# Mutating a nanobody against a Litorimonas response regulator

The starting design is a 112-residue nanobody that sits against a mostly helical face of its target, a response regulator from Litorimonas. All structures and binding changes here are computed predictions, not observations.

Target: MSKSVLIVEDDPLIAMDMEDFFESKNYDILGPAFNVADALNLLKDNQPDCATLDYNLGKETSVPIADILYNSNVPFVFVTGRMAEIKRENDLPSAPVLTKPVHYTEILAHFD

Starting nanobody: EVQLVESGGGLVQAGGSLRLSCVASGISIDNHLLAWYRQPPGNERDWVATIFDDITFYADSVKGRFTVSRDNAKNTLYLQMNSLEPEDTATYYCWDYEEQIWGQGTLVTVSS

The predicted pose of the binder on its target:
């Protein structure tokens, strides 16, 4: 059985690029989800094996998704354009944080 | 101005039940992403449950025992806690992910 990855990314071109990358590595794609609401709808009926979460999704952050994944022991990474945004978050679940621009192989390395 | 106020905490015997309320003022919670967290004595704040519209998520430690709900007409978030155990002893906080605000907390003590 192939592993599944949840992609949460609000830029549809980046999301499609990520989808293509992970498919090339034999992952099944859950999503992409472009906002928190879409990700929550996917998670109510699906549990991914891992996830990549863009931290800033416009007017909201991916922290609510991270809380759920952390408590479900699903490995995930945050991707951020600004490390300072994440460092100000006092209740952030522990996860690797990657600064944009990110190489997708770097994300994949955290899922093994 | 914008406030969340938790109530309903107290001392309860193991196996008992308790219902917490979180009343919002200064905002409408309609369509807001809301959560309950708890902070056990001497420990960090832990995620308990999240609600968005009709979608709910629970930490593994509380699944089947706790139920989060909302009454938009009363601008109130609820947490029904059944089959309480001493490990549930904590200060419980409500959180609004949209407004990024906490309530003041309400203490729940579960005696053996």
């Amino acid at each position: 059985m192939s592993k599944s990855v949840l992609i949460v990314e609000d830029d549809p071109l980046i999301a499609m690029d990520m989808e293509d990358f992970f498919e090339s590595k034999n992952y099944d794609i859950l999503g992409p989800a472009f906002n928190v609401a879409d990700a929550l709808n996917l998670l109510k009926d699906n549990q991914p094996d891992c996830a990549t979460l863009d931290y800033n999704l416009g007017k909201e952050t991916s922290v609510p998704i991270a809380d759920i994944l952390y408590n479900s022991n699903v490995p995930f990474v945050f991707v951020t354009g600004r490390m300072a945004e994440i460092k100000r978050e006092n209740d952030l679940p522990s996860a690797p944080v990657l600064t944009k621009p990110v190489h997708y192989t770097e994300i994949l390395a955290h899922f093994d | 101005e914008v406030q969340l106020v938790e109530s309903g905490g107290g001392l309860v015997q193991a196996g008992g039940s308790l219902r917490l309320s979180c009343v919002a003022s200064g905002i409408s919670i309609d369509n807001h992403l809301l959560a309950w967290y708890r902070q056990p004595p001497g420990n960090e704040r832990d995620w308990v449950a999240t609600i968005f519209d009709d979608i709910t998520f629970y930490a593994d430690s509380v699944k089947g025992r706790f139920t989060v709900s909302r009454d938009n007409a009363k601008n109130t978030l609820y947490l029904q806690m059944n089959s309480l155990e001493p490990e549930d002893t904590a200060t419980y906080y409500c959180w609004d992910y949209e407004e990024q605000i906490w309530g003041q907390g309400t203490l729940v003590t579960v005696s053996s």

Numbering runs sequentially along each chain, not by an antibody scheme. In the binder, CDR2 residues F52, I55 and F57 cover the target helix bearing A37 through K44, while L33 and Y97 meet target P64. From the framework, W47 rests on target D67, I68 and N71, Y37 hydrogen-bonds to target D67, and R45 forms a salt bridge with target D91.

Each step makes one mutation in the template, the best design so far.

## Step 1: Y58→A

Binder Y58, in CDR2, only grazes target N71. The Y58→A change is predicted to be roughly neutral for binding, and the template stays. Alanine makes no lasting contact, so the ring seems to contribute little.

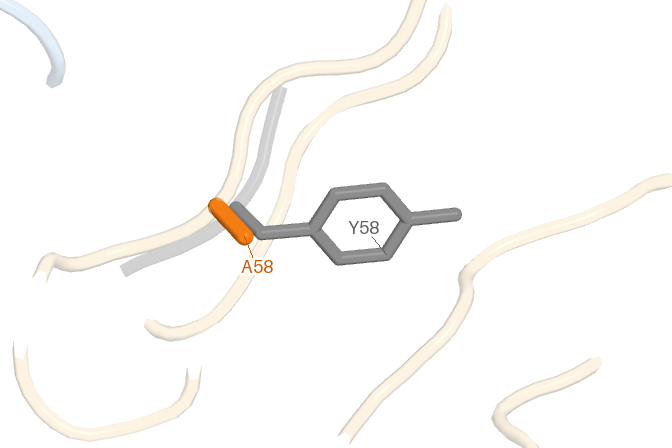
Y58→A, with the old side chain gray and the new one orange; target residues, blue in close-ups, are too distant to appear here. Each close-up shows one of several predicted models, with close polar atoms joined by dashes; the text counts only contacts that most of the models share.

## Step 2: F57→L

Binder F57, in CDR2, lies against target L40, L43, K44 and I68. With F57→L, predicted affinity falls sharply. No reliable bound arrangement emerges. Leucine is still hydrophobic, so this patch probably needs the ring's size or flat shape too.

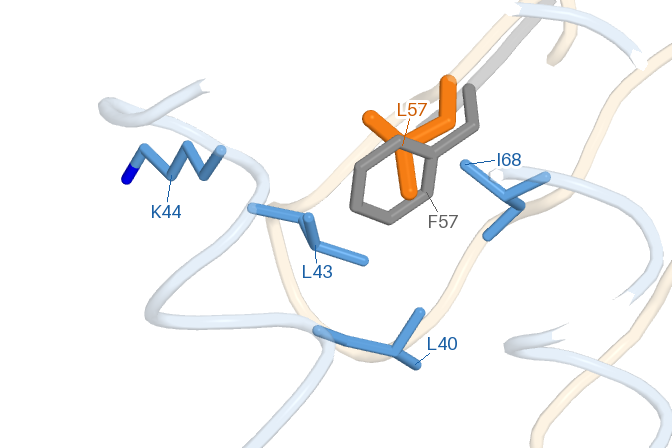
F57→L beside target L40, L43, K44 and I68.

## Step 3: F57→Y

Tyrosine adds a hydroxyl to the binder ring that meets target L40, L43, K44 and I68. Swap in F57→Y and the nanobody ends up a far weaker predicted binder. Its placement becomes uncertain, perhaps because the hydroxyl is crowded or buried without a partner.

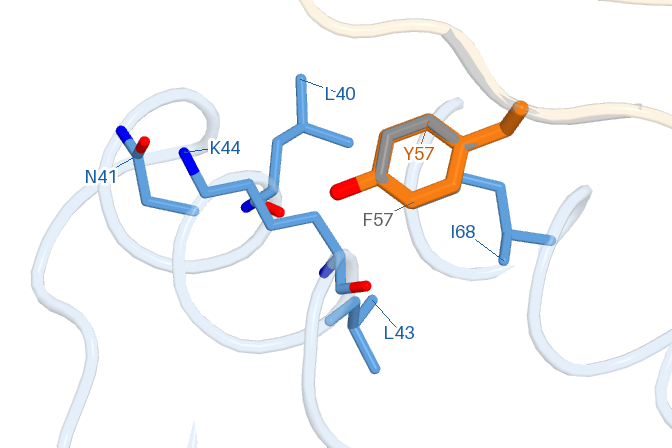
F57→Y overlaid on the earlier pose, with target L40, N41, L43, K44 and I68.

## Step 4: F57→T

Threonine puts a short, branched, polar side chain where binder F57 covers target L40, L43, K44 and I68. Introducing F57→T greatly decreases modelled affinity. The binder has no convincing position, and threonine is probably too short to span the patch.

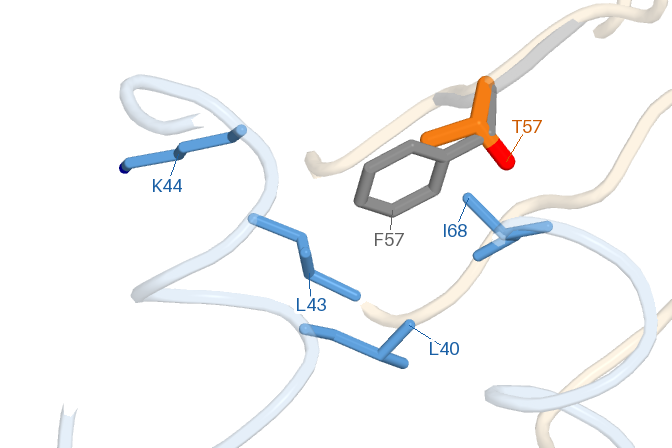
F57→T overlaid on the earlier pose, with target L40, L43, K44 and I68.

## Step 5: F57→S

Serine, smaller still, replaces the binder ring on that same patch. Relative to the template, F57→S is expected to bind far worse. The complex is poorly defined, plausibly because serine offers the target's leucines almost no nonpolar surface.

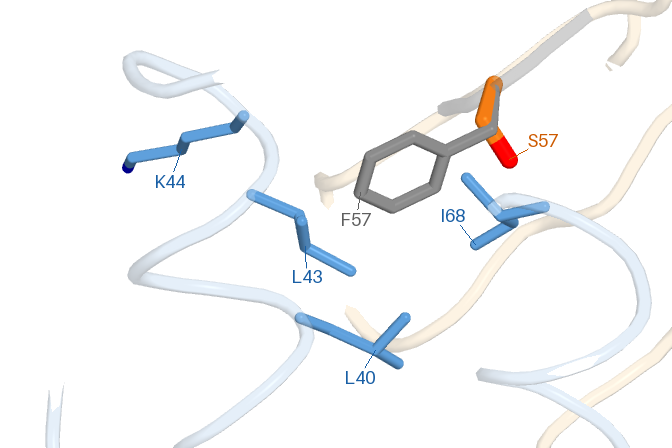
F57→S overlaid on the earlier pose, with target L40, L43, K44 and I68.

## Step 6: A59→Q

Binder A59, in CDR2, brushes target N71. Following A59→Q, the complex shows essentially unchanged predicted binding, and alanine stays. Glutamine's contact with N71 is just as marginal, suggesting that its amide finds no useful partner.

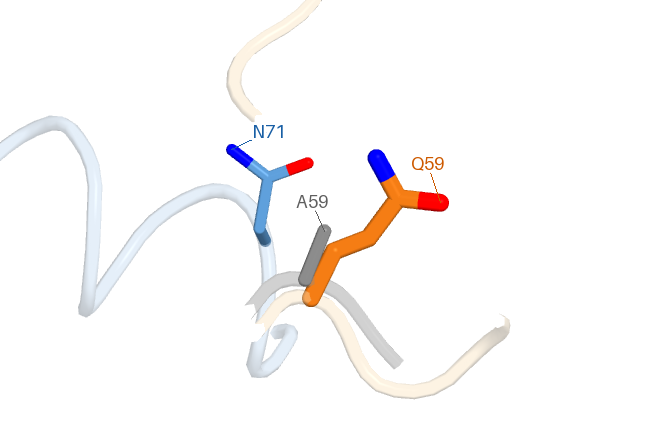
A59→Q beside target N71.

## Step 7: F52→I

Binder F52, in CDR2, rests on target A37 and L40. The F52→I change badly hurts predicted binding. The variant cannot be placed with confidence. Branched isoleucine may lack the reach to cover a residue as small as A37.

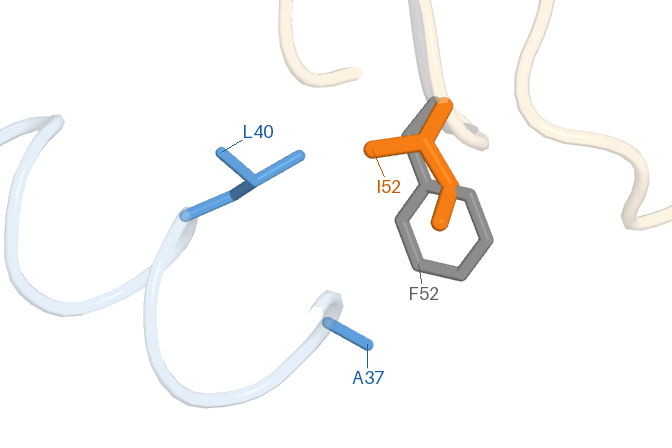
F52→I beside target A37 and L40.

## Step 8: F57→W

Tryptophan enlarges the binder ring facing target L40, L43, K44 and I68. When the binder is modified through F57→W, its computed affinity drops steeply. No dependable pose remains. Aromatic character alone seems insufficient, and the indole may be too bulky.

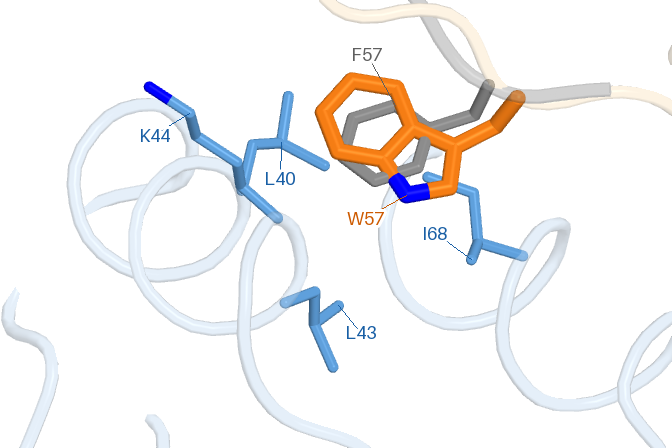
F57→W beside target L40, L43, K44 and I68.

## Step 9: E98→T

Binder E98, in CDR3, sits near target E60, another negative charge. Swap in E98→T and the nanobody ends up a stronger predicted binder, becoming the template. Threonine holds no persistent target contact, so the gain likely comes from relieving charge repulsion.

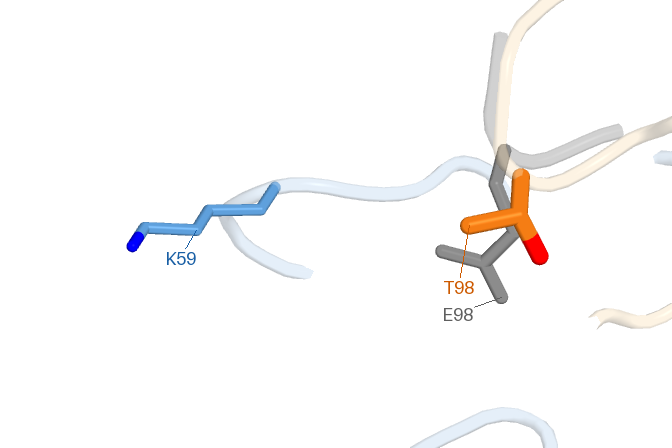
E98→T near target K59.

## Step 10: Y97→V

Binder Y97, in CDR3, leans on target P64 and hydrogen-bonds to target D67. Introducing Y97→V greatly decreases predicted affinity. The binding geometry becomes unclear. Valine has neither a ring to lay over proline nor a hydroxyl for aspartate, so both interactions probably suffer.

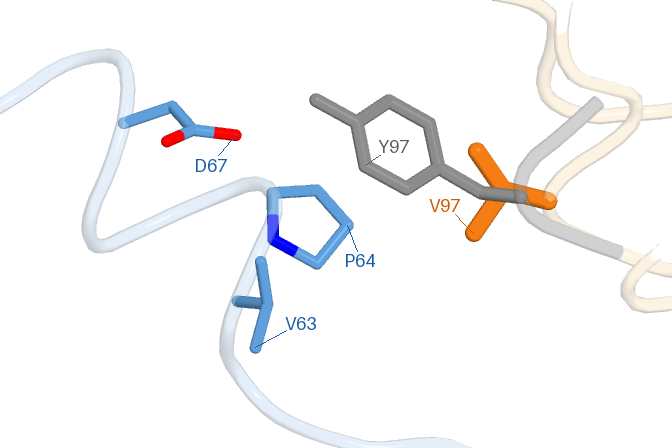
Y97→V beside target V63, P64 and D67.

## Step 11: Q100→R

Binder Q100, in CDR3, has no stable contact with the target. Relative to the template, Q100→R is expected to bind better, and it is carried forward with E98→T. Arginine forms a salt bridge with target E89, and binder R45 now also presses against target D91. A long, positive side chain plausibly suits these acidic surroundings.

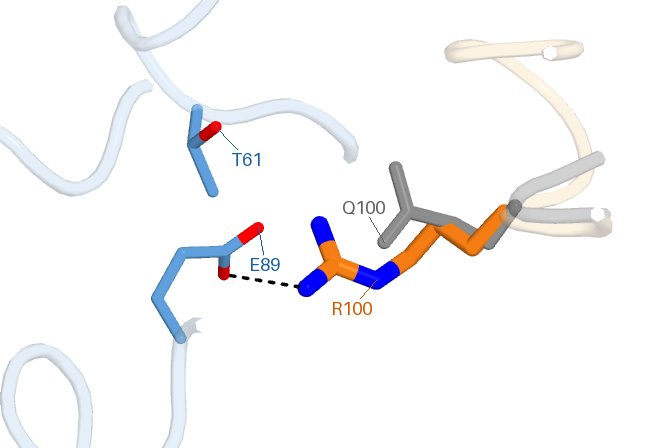
Q100→R with target T61 and E89.

## Step 12: F57→G

Glycine removes the binder side chain that contacts target L40, L43, K44 and I68. Following F57→G, the modelled complex shows severely impaired binding. There is no trustworthy pose, probably because the hydrophobic patch loses its cover and the backbone gains flexibility.

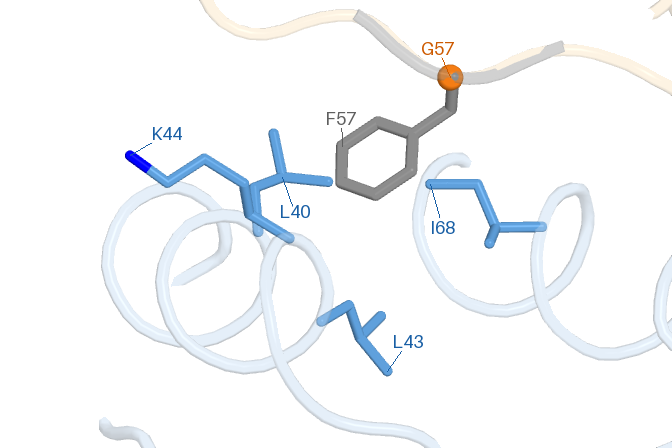
F57→G overlaid on the earlier pose, with target L40, L43, K44 and I68.

## Step 13: Y97→F

This mutation keeps the binder ring that meets target P64 and removes the hydroxyl that bonds to target D67. The Y97→F change hurts predicted binding. Phenylalanine touches P64 and also target V63, but the hydrogen bond is gone. The loss is smaller than with valine, suggesting that ring and hydroxyl each contribute.

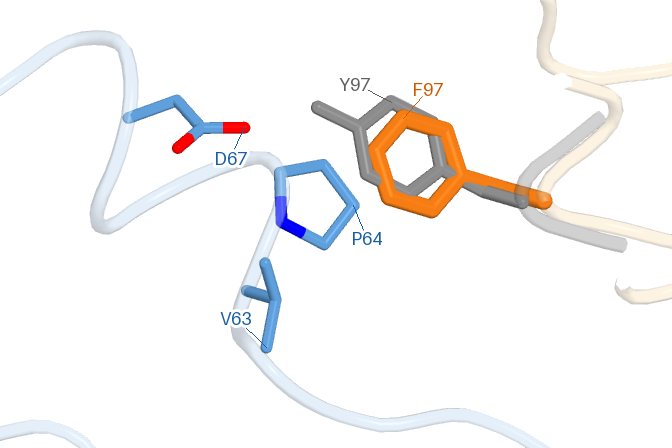
Y97→F beside target V63, P64 and D67.

## Step 14: A59→Y

A large ring replaces binder A59, which only skims target N71. With A59→Y, computed affinity falls. Tyrosine settles against N71, the backbone of binder Y58 hydrogen-bonds to the same residue, and binder Y97 reaches target V63. These added contacts do not explain the decline.

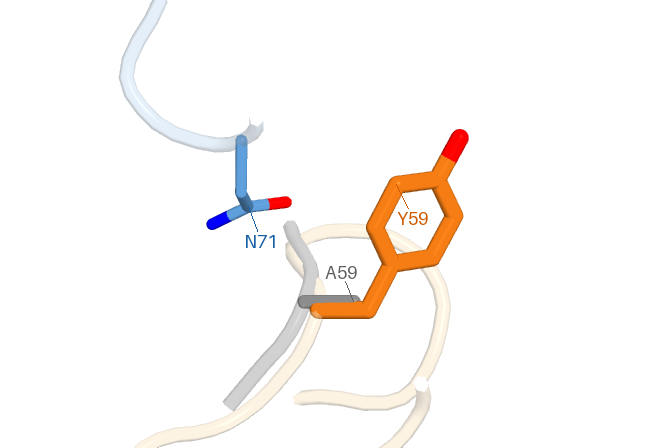
A59→Y beside target N71.

## Step 15: F57→M

Methionine offers a flexible hydrophobic chain where binder F57 meets target L40, L43, K44 and I68. Swap in F57→M and the nanobody ends up a much weaker binder in the prediction.

Methionine keeps L43, K44 and I68 but misses L40. Packing is also lost between binder F52 and target L40, binder I55 and target K44, and binder R45 and target D91. The phenyl ring may therefore help seat its neighbours.

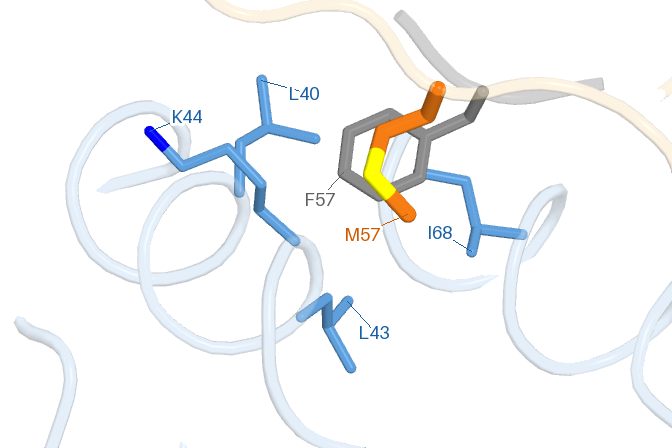
F57→M beside target L40, L43, K44 and I68.

## Step 16: Y97→N

A short amide replaces binder Y97, the partner of target P64 and D67. Introducing Y97→N sharply decreases modelled affinity.

Asparagine still touches P64, but hydrogen-bonds to target T61, including its backbone, instead of D67. Elsewhere, binder L33 meets target V36, binder Y37 presses on D67, and binder R100 hydrogen-bonds to target N56, while binder F52 leaves target L40. The new contacts apparently cannot replace the ring and its bond to D67.

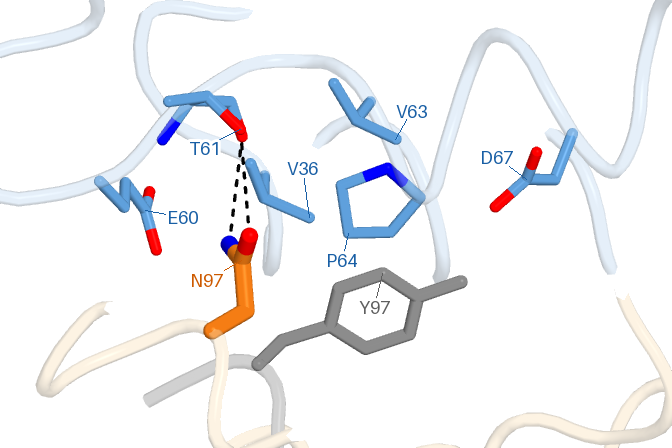
Y97→N with target V36, E60, T61, V63, P64 and D67.

## Step 17: F57→Y

Tyrosine again replaces binder F57 against target L40, L43, K44 and I68, now with binder T98 and R100 present. Relative to this template, F57→Y is expected to bind far worse. The pose is again unresolved, so the CDR3 mutations do not appear to offset the hydroxyl's cost.

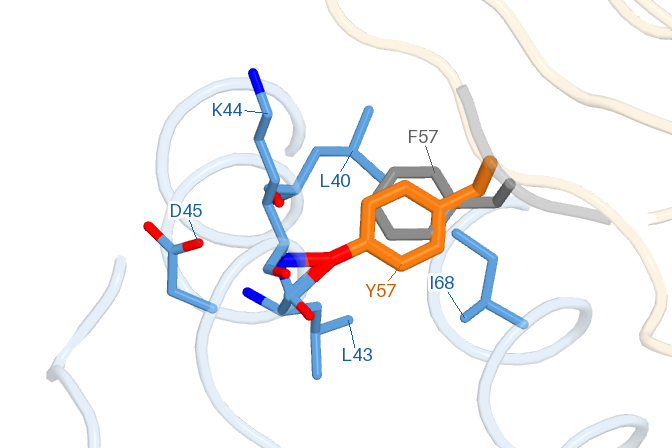
F57→Y with target L40, L43, K44, D45 and I68.

## Step 18: I55→P

Binder I55, in CDR2, lies along target N41 and K44. Following I55→P, the complex shows impaired predicted binding. Proline keeps K44 but loses N41. Binder L33 picks up target L40 as binder F52 loses it, and binder Y97 gains target V63. Proline's constrained backbone may reshape the loop and displace F52.

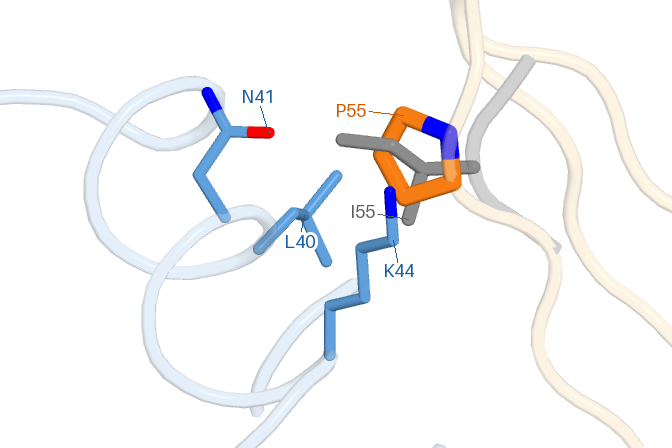
I55→P beside target L40, N41 and K44.

## Step 19: L33→V

Binder L33, in CDR1, contacts target P64. The L33→V change helps predicted binding and is kept. Valine touches both target L40 and P64, while binder Y97 adds target V63. The compact side chain may fit better between the two helices. The V63 contact also appears in weaker variants, so it is unlikely to explain the gain alone.

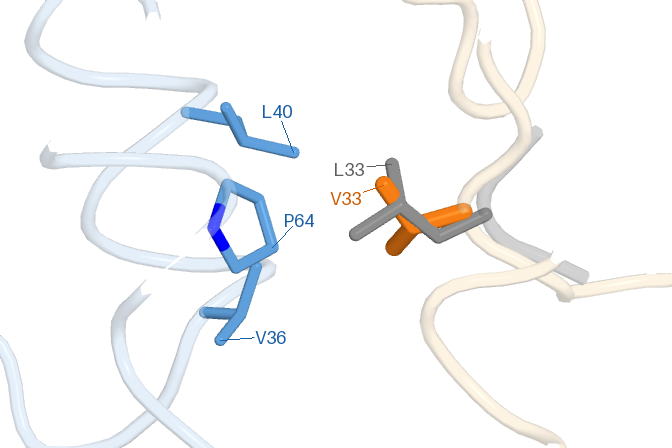
L33→V beside target V36, L40 and P64.

## The design with L33→V, E98→T and Q100→R

The best design overall carries these three mutations. It is predicted to bind far better than the start, with a confidently modelled interface.

Final nanobody: EVQLVESGGGLVQAGGSLRLSCVASGISIDNHVLAWYRQPPGNERDWVATIFDDITFYADSVKGRFTVSRDNAKNTLYLQMNSLEPEDTATYYCWDYTERIWGQGTLVTVSS

The original contacts of binder Y37, R45, W47, F52, I55 and F57 persist, and binder D60 makes a backbone hydrogen bond to target N71. The salt bridge from binder R100 to target E89 is not among the final contacts, so that explanation for step 11 remains tentative.

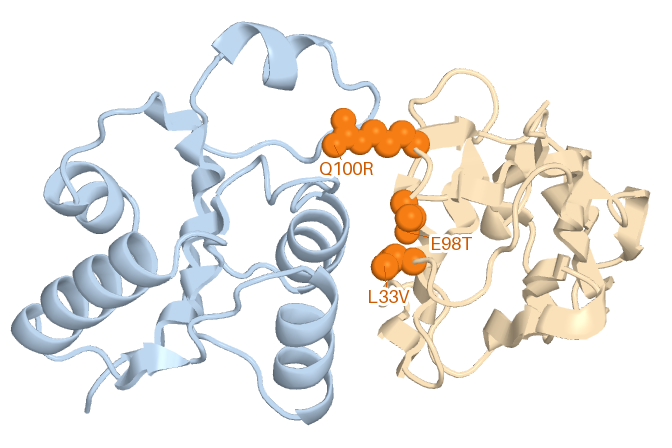
The final complex, with the target pale blue, the binder pale orange and the mutated side chains as orange spheres.

## What this target wants from a binder

The predictions favor phenylalanine at binder position 57, against target L40, L43, K44 and I68. Every replacement tried, whether smaller, larger, more polar or more flexible, does far worse. They also favor binder F52 over isoleucine against target A37 and L40, and tyrosine at 97, with its ring on target P64 and its hydroxyl bonded to target D67. Binder Y37, R45 and W47 supply framework contacts, though no mutation tests them.

Around this core, the predictions favor compact valine at binder position 33, isoleucine over proline at 55, uncharged threonine at 98 and positive arginine at 100. Position 58 tolerates alanine, and 59 accepts glutamine but fares worse with tyrosine. They disfavor placing an acid near target E60, pulling binder F52 off target L40, and trading the core rings for additional contacts elsewhere.